A tyrosine on a β-strand, touched by both antibody chains, is the landmark of this binding site. It belongs to the target, a sulfurtransferase TusA family protein from an unclassified Psychrobacter. The binder is an antibody Fv, with its heavy chain (HC) and light chain (LC) each numbered sequentially.

Target: MSLSAHTAPTDAQPWLAKLPTEITETLTAPIETFIDGRNLACPMPLLKTKVGLRTVNMGNMLYLLATDPNSQTDIQAFCRQSNLPLYQYTTPNDTTEGFVYHFFILKSQ

Starting design: VH: EVQLVESGGGLVQPGGSLRLSCAASGFTISDVAMHWVRQAPGKGLEWVAYIKPSDGTTYYADSVKGRFTISADTSKNTAYLQMNSLRAEDTAVYYCAREGDPWIVNVRALFYWGQGTLVTVSS VL: DIQMTQSPSSLSASVGDRVTITCRASQSIIHYLAWYQQKPGKAPKLLIYSIYARRSGVPSRFSGSRSGTDFTLTISSLQPEDFATYYCQQSYSYPSTFGQGTKVEIK

Predicted complex (target, then binder):
């Protein structure tokens, strides 16, 4: 288990467990904030991310879940424009059709 | 498993040419950016060149601009460094290197390195 | 071109010591700062990218920090396997540039 998974919020742990070990091993910084943005339409997952990043300490991460496919474009554009490293992975949605999009954002500035 | 294997190094006279190859496995080079970095004997690291095969973007260090050309052959999954008008100060171990992992974006660090190939430019 | 000035050029320390290595950029590089470790006869290995993020498999005794354009690599408790040369690299603008390196020797 990676250090990030070990130090993540309790609510995030079941979702981290769905990711391949290869992915979770790359998440070496602490996850301070977890945002469950599933079933929220664009742009709500992005807006919650912007607010949530304000309280993340430099060098630590925010973890976001989304189910709206348009959140991929929103989150990717935000991180590119803000010069923030972004980790991405997609898993099947166990309870409905579609996917769960996992985003980890490193507060590097 | 990601692997990068350099080849094509050797002894060459000043003014001569060499072509270095970087054979990639475990990933598709058109998905990433590739770099060359060199290290003269007993010296530090010097970045040399960059290519993003997907769009053909290239960059070069000032010390090699006009003499070296980086390229990629996506059908062979191989990057190249064509070195012309070689000088004694080009003597170095040449490393190829790859950026990032597929799930990580907005980083430019060199996650994977080959073993290096020695180029010696001497009369 | 952006210059990366690394200090010290070399240091000696004992196992268990806290070691810091500093790299100063001649201008802002945002978060595009990486640290590499190189042992004799081997290719460099990425330790830390984006100022703070450890590469998978890198021990937690390695950490990165920033103050303005000054960047620091810290080894909290030096181990015998940490004998190596360390380099910083900026990749904000091309040409990308490395610091000149810091050789860490174990007493």
């Amino acid at each position: 288990m990676s250090l990030s998974a070990h130090t993540a919020p309790t609510d995030a742990q079941p979702w981290l467990a769905k990711l391949p070990t290869e992915i979770t091993e790359t998440l070496t910084a602490p996850i301070e904030t977890f945002i469950d943005g599933r079933n929220l339409a664009c742009p709500m997952p992005l807006l919650k991310t912007k607010v949530g990043l304000r309280t993340v300490n430099m060098g630590n991460m925010l973890y976001l879940l989304a189910t709206d496919p348009n959140s991929q474009t929103d989150i990717q554009a935000f991180c590119r424009q803000s010069n923030l490293p972004l980790y991405q992975y997609t898993t099947p949605n166990d309870t409905t059709e579609g996917f769960v999009y996992h985003f980890f954002i490193l507060k590097s500035q | 498993e990601v692997q990068l294997v350099e080849s094509g190094g050797g002894l060459v006279q000043p003014g001569g040419s060499l072509r270095l190859s970087c054979a990639a496995s475990g990933f598709t080079i058109s998905d990433v950016a590739m770099h060359w970095v060199r290290q003269a004997p007993g010296k530090g690291l010097e970045w040399v060149a960059y290519i993003k095969p997907s769009d053909g973007t290239t960059y070069y260090a000032d010390s090699v601009k006009g003499r070296f050309t980086i390229s990629a052959d996506t059908s062979k999954n191989t990057a190249y460094l064509q070195m012309n008008s070689l000088r004694a100060e080009d003597t170095a171990v040449y490393y190829c290197a790859r950026e990032g992992d597929p799930w990580i974006v907005n980083v430019r660090a060199l996650f994977y390195w080959g073993q290096g190939t020695l180029v010696t430019v001497s009369s | 071109d952006i210059q990366m000035t690394q200090s010290p050029s070399s240091l000696s320390a004992s196992v268990g010591d806290r070691v810091t290595i500093t790299c100063r950029a001649s201008q802002s590089i945002i978060h595009y700062l990486a640290w590499y470790q190189q042992k004799p006869g081997k290719a460099p290995k990425l330790l830390i990218y984006s100022i703070y993020a450890r590469r998978s498999g890198v021990p937690s005794r390695f950490s990165g920090s920033r103050s303005g354009t000054d960047f620091t690599l810290t080894i909290s408790s030096l181990q015998p396997e940490d004998f190596a040369t360390y380099y910083c690299q900026q990749s904000y603008s091309y040409p990308s540039t490395f610091g000149q390196g810091t050789k860490v020797e174990i007493k």

HC CDR-H3 runs along the target strand bearing that tyrosine, Y87, while LC CDR-L1 and CDR-L2 meet the surrounding loops and a helix. Every structure here, and every gain, loss or tie in binding, is computed rather than measured. Each mutant is built on, and compared with, the working design, the best so far.

## HC W103T, LC H31D and LC S56Q

HC W103 lies against target E22, I23 and T26, hydrogen-bonds to T26, and pairs its backbone with Q88. LC H31 touches target N83, P85 and S108, and LC S56 bonds to the target E25 backbone. The mutant is predicted to bind less tightly. The pose shifts, bringing HC T103 to target C79, R80 and L86, and LC D31 to target Y89. Losing two rings may unseat the antibody, though no single mutation can be blamed.

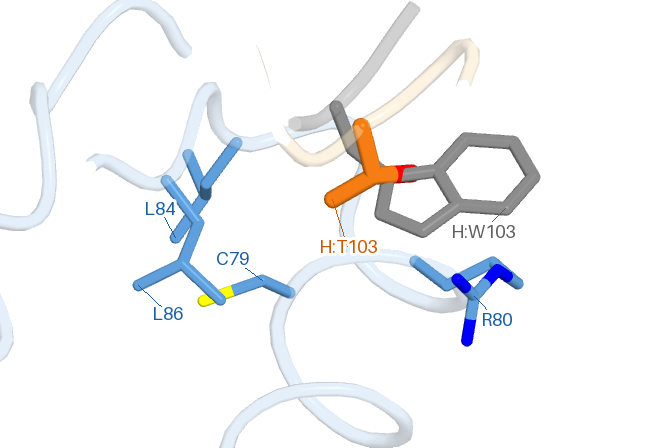
HC W103T near target C79, R80, L84 and L86, with the old binder laid onto the new pose (old side chain gray, new orange, target blue). Dashes in these pictures mark polar contacts in a single prediction; the text counts only contacts that most of the models share.

## LC A53V

LC A53 grazes target T28, Y87 and L106. The modeled complex suggests that valine loosens binding. It packs against target L106, but LC Y32 and R54 lose contacts with target N83 and T28. The extra bulk probably nudges neighboring residues out of place.

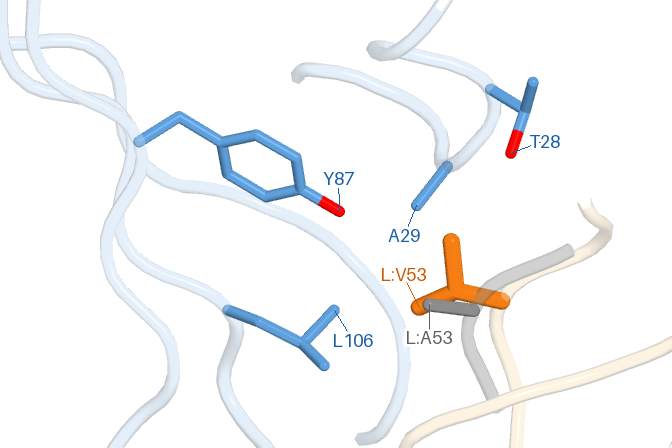
LC A53V with target T28, A29, Y87 and L106.

## LC Y32E, I51Q and Y52L

LC Y32 hydrogen-bonds to target N83, LC I51 brushes target S108, and LC Y52 covers target M58, G59 and S108. Predicted binding is weaker. LC Q51 bonds to the target S108 backbone and LC L52 stays on target M58 and G59, but LC E32 has no steady partner and LC R54 loses a bond to target T28. The new contacts apparently fail to repay the losses.

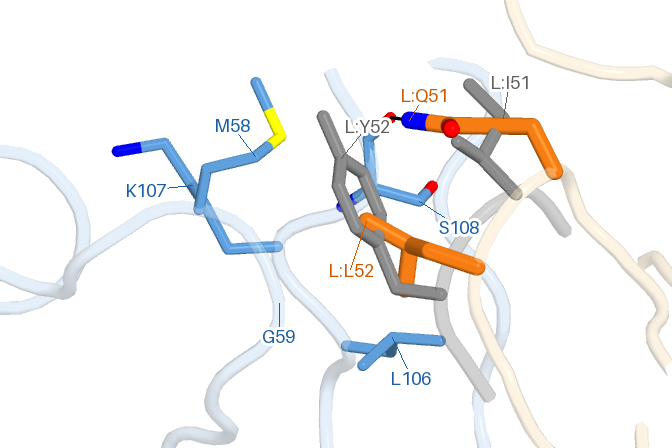
LC Y52L and I51Q with target M58, G59, L106, K107 and S108.

## HC N106I

HC N106 hydrogen-bonds to the backbone of target L84. The isoleucine mutant is predicted to bind far less tightly, and no reliable complex emerges. Isoleucine cannot make that bond, but shape may matter more: a side chain branched next to the backbone could fit this loop poorly.

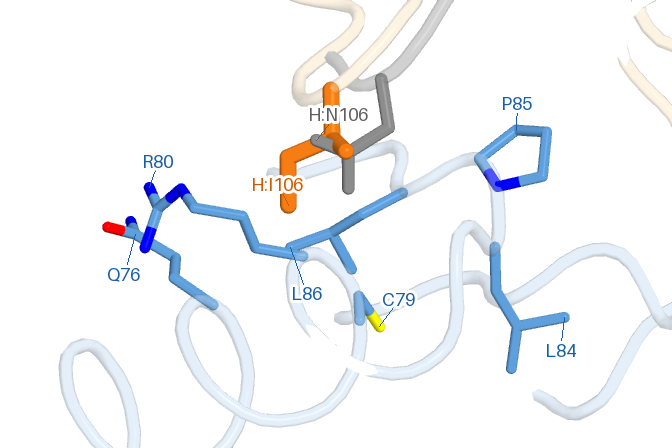
HC N106I with target Q76, C79, R80, L84, P85 and L86.

## HC W103L, LC H31E and LC R54N

HC W103 rests on the target's E22–T26 helix, LC H31 on target N83, P85 and S108, and LC R54 bonds to target T28. Modeling suggests that these mutations greatly loosen binding. The pose becomes uncertain, plausibly because separate footholds are disturbed at once.

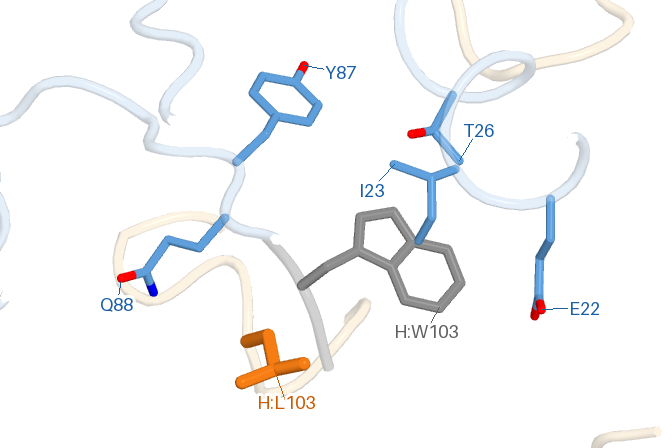
HC W103L, laid onto the earlier pose, with target E22, I23, T26, Y87 and Q88.

## HC I104L, LC Y32I and LC S56Y

HC I104 packs against target Y87, while LC Y32 and S56 hydrogen-bond to target N83 and the E25 backbone. Computed binding falls sharply, with no dependable pose. Even leucine's altered branching could spoil the fit against the tyrosine, but its effect is not isolated.

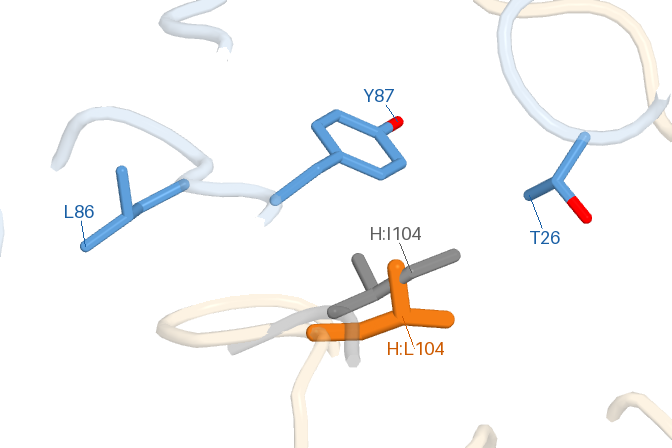
HC I104L with target T26, L86 and Y87.

## HC D101E, HC N106F and LC S50R

HC D101 skims target T26, HC N106 bonds to the target L84 backbone, and LC S50 lightly touches target P85, L106 and S108. The mutant is expected to bind much less tightly and has no convincing placement. Arginine may crowd the space that serine occupies, although the three effects cannot be separated.

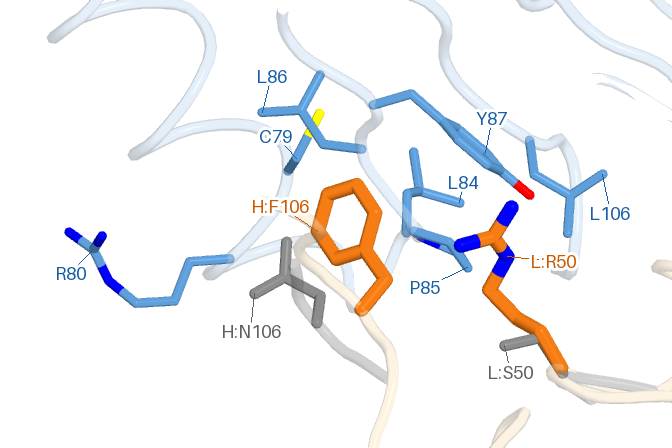
HC N106F and LC S50R, laid onto the earlier pose, with target C79, R80, L84 to Y87 and L106.

## LC R55Q

LC R55 makes only glancing contact with target T28. The model suggests that glutamine loosens binding greatly. The antibody adopts a different pose, with no steady target contact for LC Q55. So slight an original contact does not explain the loss.

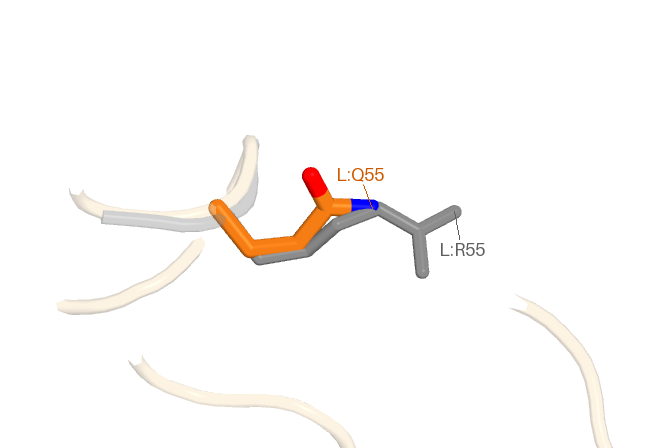
LC R55Q, with the old binder laid onto the new pose and no target residue close enough to draw.

## LC I30V

LC I30 packs against target N83. Predicted binding is tighter, and the mutation enters the working design. Valine keeps the same contact with one less carbon. It may sit more comfortably beside this polar loop, but the contacts show no clear cause.

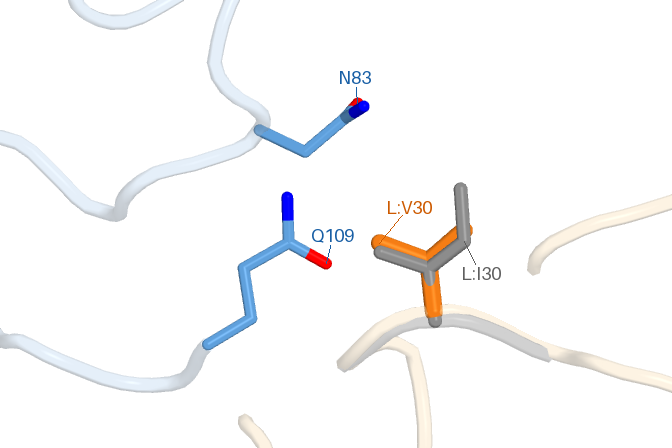
LC I30V with target N83 and Q109.

## HC I104L, LC Y32L and LC Y52W

HC I104 meets target Y87, LC Y32 meets target N83, and LC Y52 lies over target M58, G59 and S108. The mutant is predicted to bind far less tightly, without a trustworthy pose. All three replacements are hydrophobic, which suggests that hydrophobicity cannot substitute for fit.

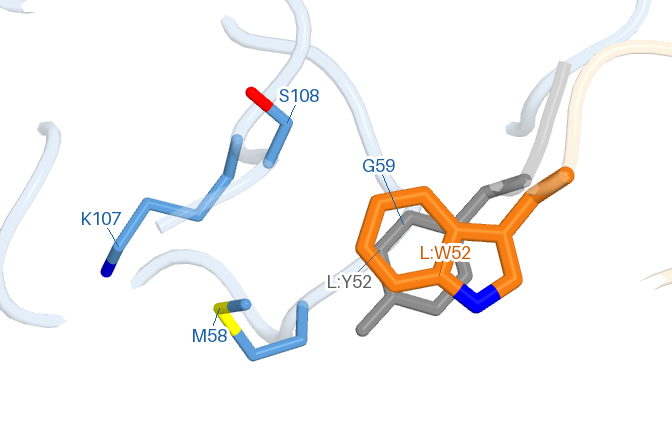
LC Y52W with target M58, G59, K107 and S108.

## HC V105Q

HC V105 packs against target L86 and pairs with its backbone. The modeled complex suggests that glutamine tightens binding, and it is carried forward. Both interactions survive and the amide adds a hydrogen bond to target Q88, though LC R54 stops packing on target T28. Glutamine probably succeeds by combining a nonpolar stem with a polar tip that reaches further along the strand.

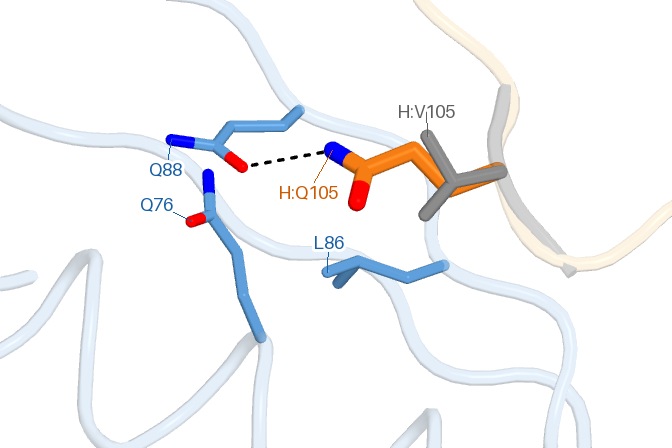
HC V105Q with target Q76, L86 and Q88.

## LC S56K

LC S56 hydrogen-bonds to the backbone of target E25. With lysine, predicted binding is about level, so the working design stands. Lysine packs against target E25 and forms a salt bridge with it. Water competes for exposed charges, so the exchange may be roughly even.

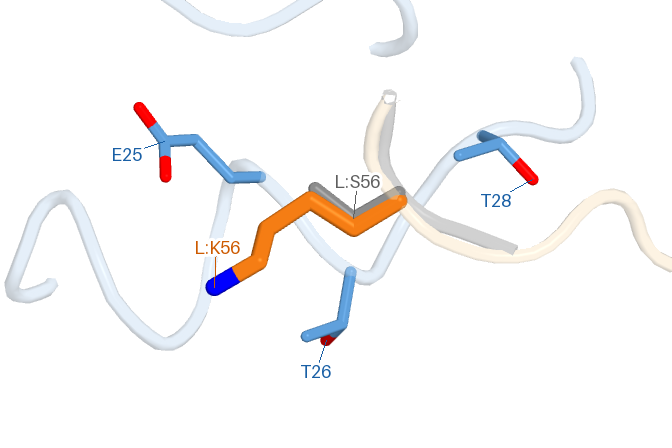
LC S56K with target E25, T26 and T28.

## LC Y52D

LC Y52 spreads its ring over target M58, G59 and S108. The aspartate mutant is predicted to bind far less tightly, and its placement is unresolved. A short, charged side chain is probably a poor cover for the largely nonpolar methionine and glycine surface.

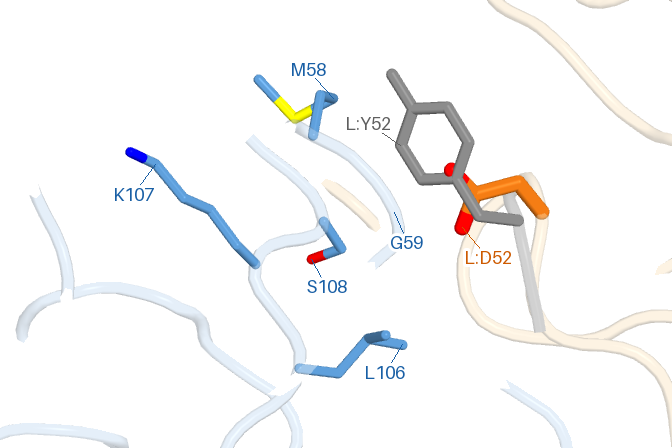
LC Y52D with target M58, G59, L106, K107 and S108.

## HC G100S, LC R55H and LC S56K

HC G100 has no lasting target contact, LC R55 grazes target T28, and LC S56 bonds to the target E25 backbone. Modeling suggests tighter binding, and all three join the working design. HC S100 stays off the target, LC H55 still grazes target T28, LC K56 packs against target E25, and LC Y32 regains a bond to target N83 that had lapsed. Since lysine alone is neutral, the gain presumably needs one or both of the other mutations, perhaps through loop shape.

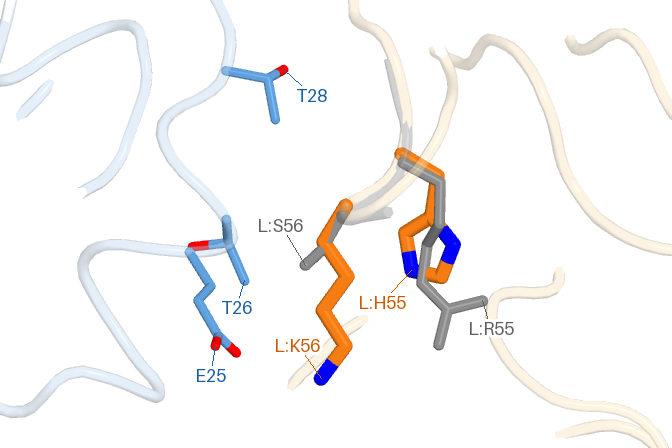
LC S56K and R55H with target E25, T26 and T28.

## HC I104N

HC I104 presses against target Y87. Computed binding is much weaker with asparagine. It still touches the tyrosine, and HC Q105 and LC K56 gain contacts with target Q76 and T26, but LC Y32 loses its bond to target N83. A polar amide probably matches the aromatic ring less well than isoleucine does.

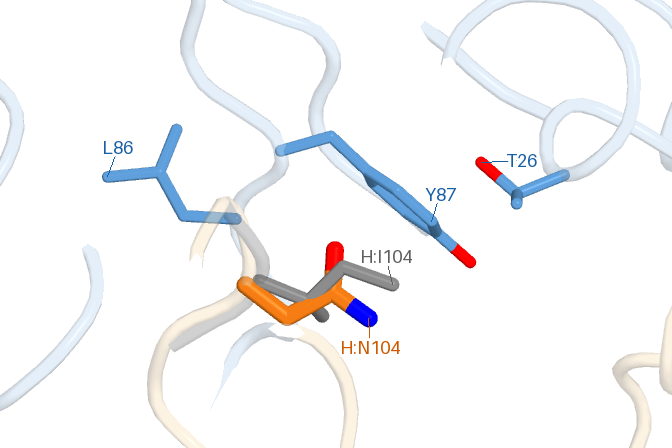
HC I104N with target T26, L86 and Y87.

## LC Y32R

LC Y32 hydrogen-bonds to target N83. The arginine mutant is predicted to bind about as tightly and is not adopted. Arginine finds no steady target contact, implying that the bond contributes little.

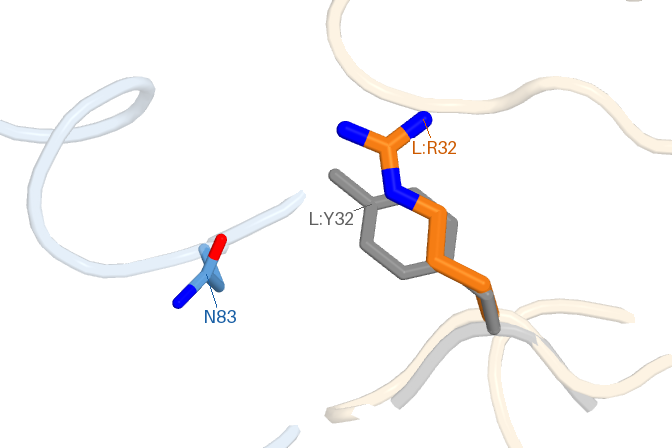
LC Y32R with target N83.

## HC N106F

HC N106 bonds to the target L84 backbone. The model suggests that phenylalanine leaves binding essentially unchanged, and asparagine stays. The ring packs against target C79, R80 and L86, while HC Q105 loses its packing on target L86. New packing apparently offsets the lost bond, so the earlier trouble with isoleucine may reflect shape, though the working design has since changed.

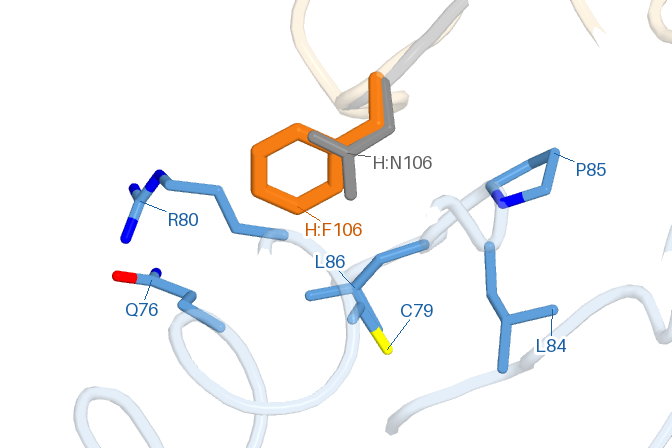
HC N106F with target Q76, C79, R80, L84, P85 and L86.

## LC Y32H

LC Y32 again starts out bonded to target N83. Predicted binding with histidine is on par with the working design, which keeps tyrosine. Like arginine, histidine makes no persistent target contact, further evidence that this bond is dispensable.

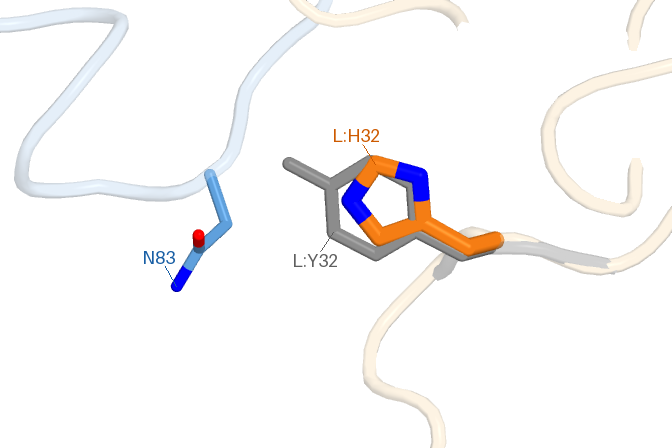
LC Y32H with target N83.

## What the target favors

The best design carries HC G100S and V105Q with LC I30V, R55H and S56K. It has a confidently modeled interface and is predicted to bind far more tightly than the starting design.

Final design: VH: EVQLVESGGGLVQPGGSLRLSCAASGFTISDVAMHWVRQAPGKGLEWVAYIKPSDGTTYYADSVKGRFTISADTSKNTAYLQMNSLRAEDTAVYYCARESDPWIQNVRALFYWGQGTLVTVSS VL: DIQMTQSPSSLSASVGDRVTITCRASQSIVHYLAWYQQKPGKAPKLLIYSIYARHKGVPSRFSGSRSGTDFTLTISSLQPEDFATYYCQQSYSYPSTFGQGTKVEIK

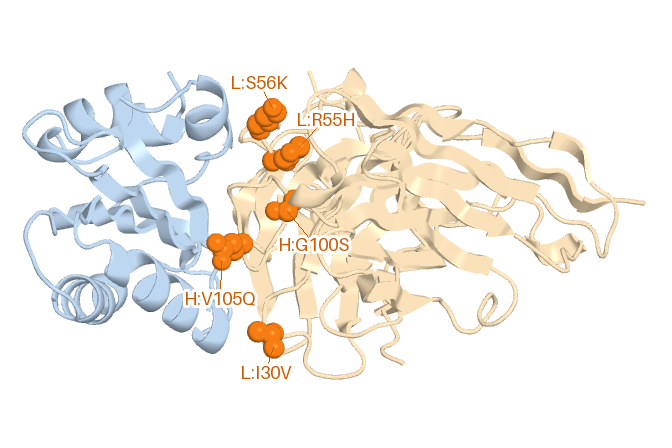
The final complex, with the target pale blue, the binder pale orange and side chains that differ from the start as orange spheres.

The predictions favor a CDR-H3 that pairs its backbone with target L86 and Q88, places hydrophobic HC I104 against target Y87, and reaches target Q88 with the amide of HC Q105. They also favor keeping HC W103 on the helix and LC H31 by target N83 and P85, although neither is tested alone. On the light chain, the models prefer tyrosine at 52 over target M58 and G59, a small residue at 53, and valine at 30.

There is latitude at LC 32 (tyrosine, arginine or histidine), LC 56 (serine or lysine) and HC 106 (asparagine or phenylalanine). The predictions argue against asparagine at HC 104, isoleucine at HC 106, valine at LC 53, aspartate at LC 52 and glutamine at LC 55, and against replacing several well-seated residues at once.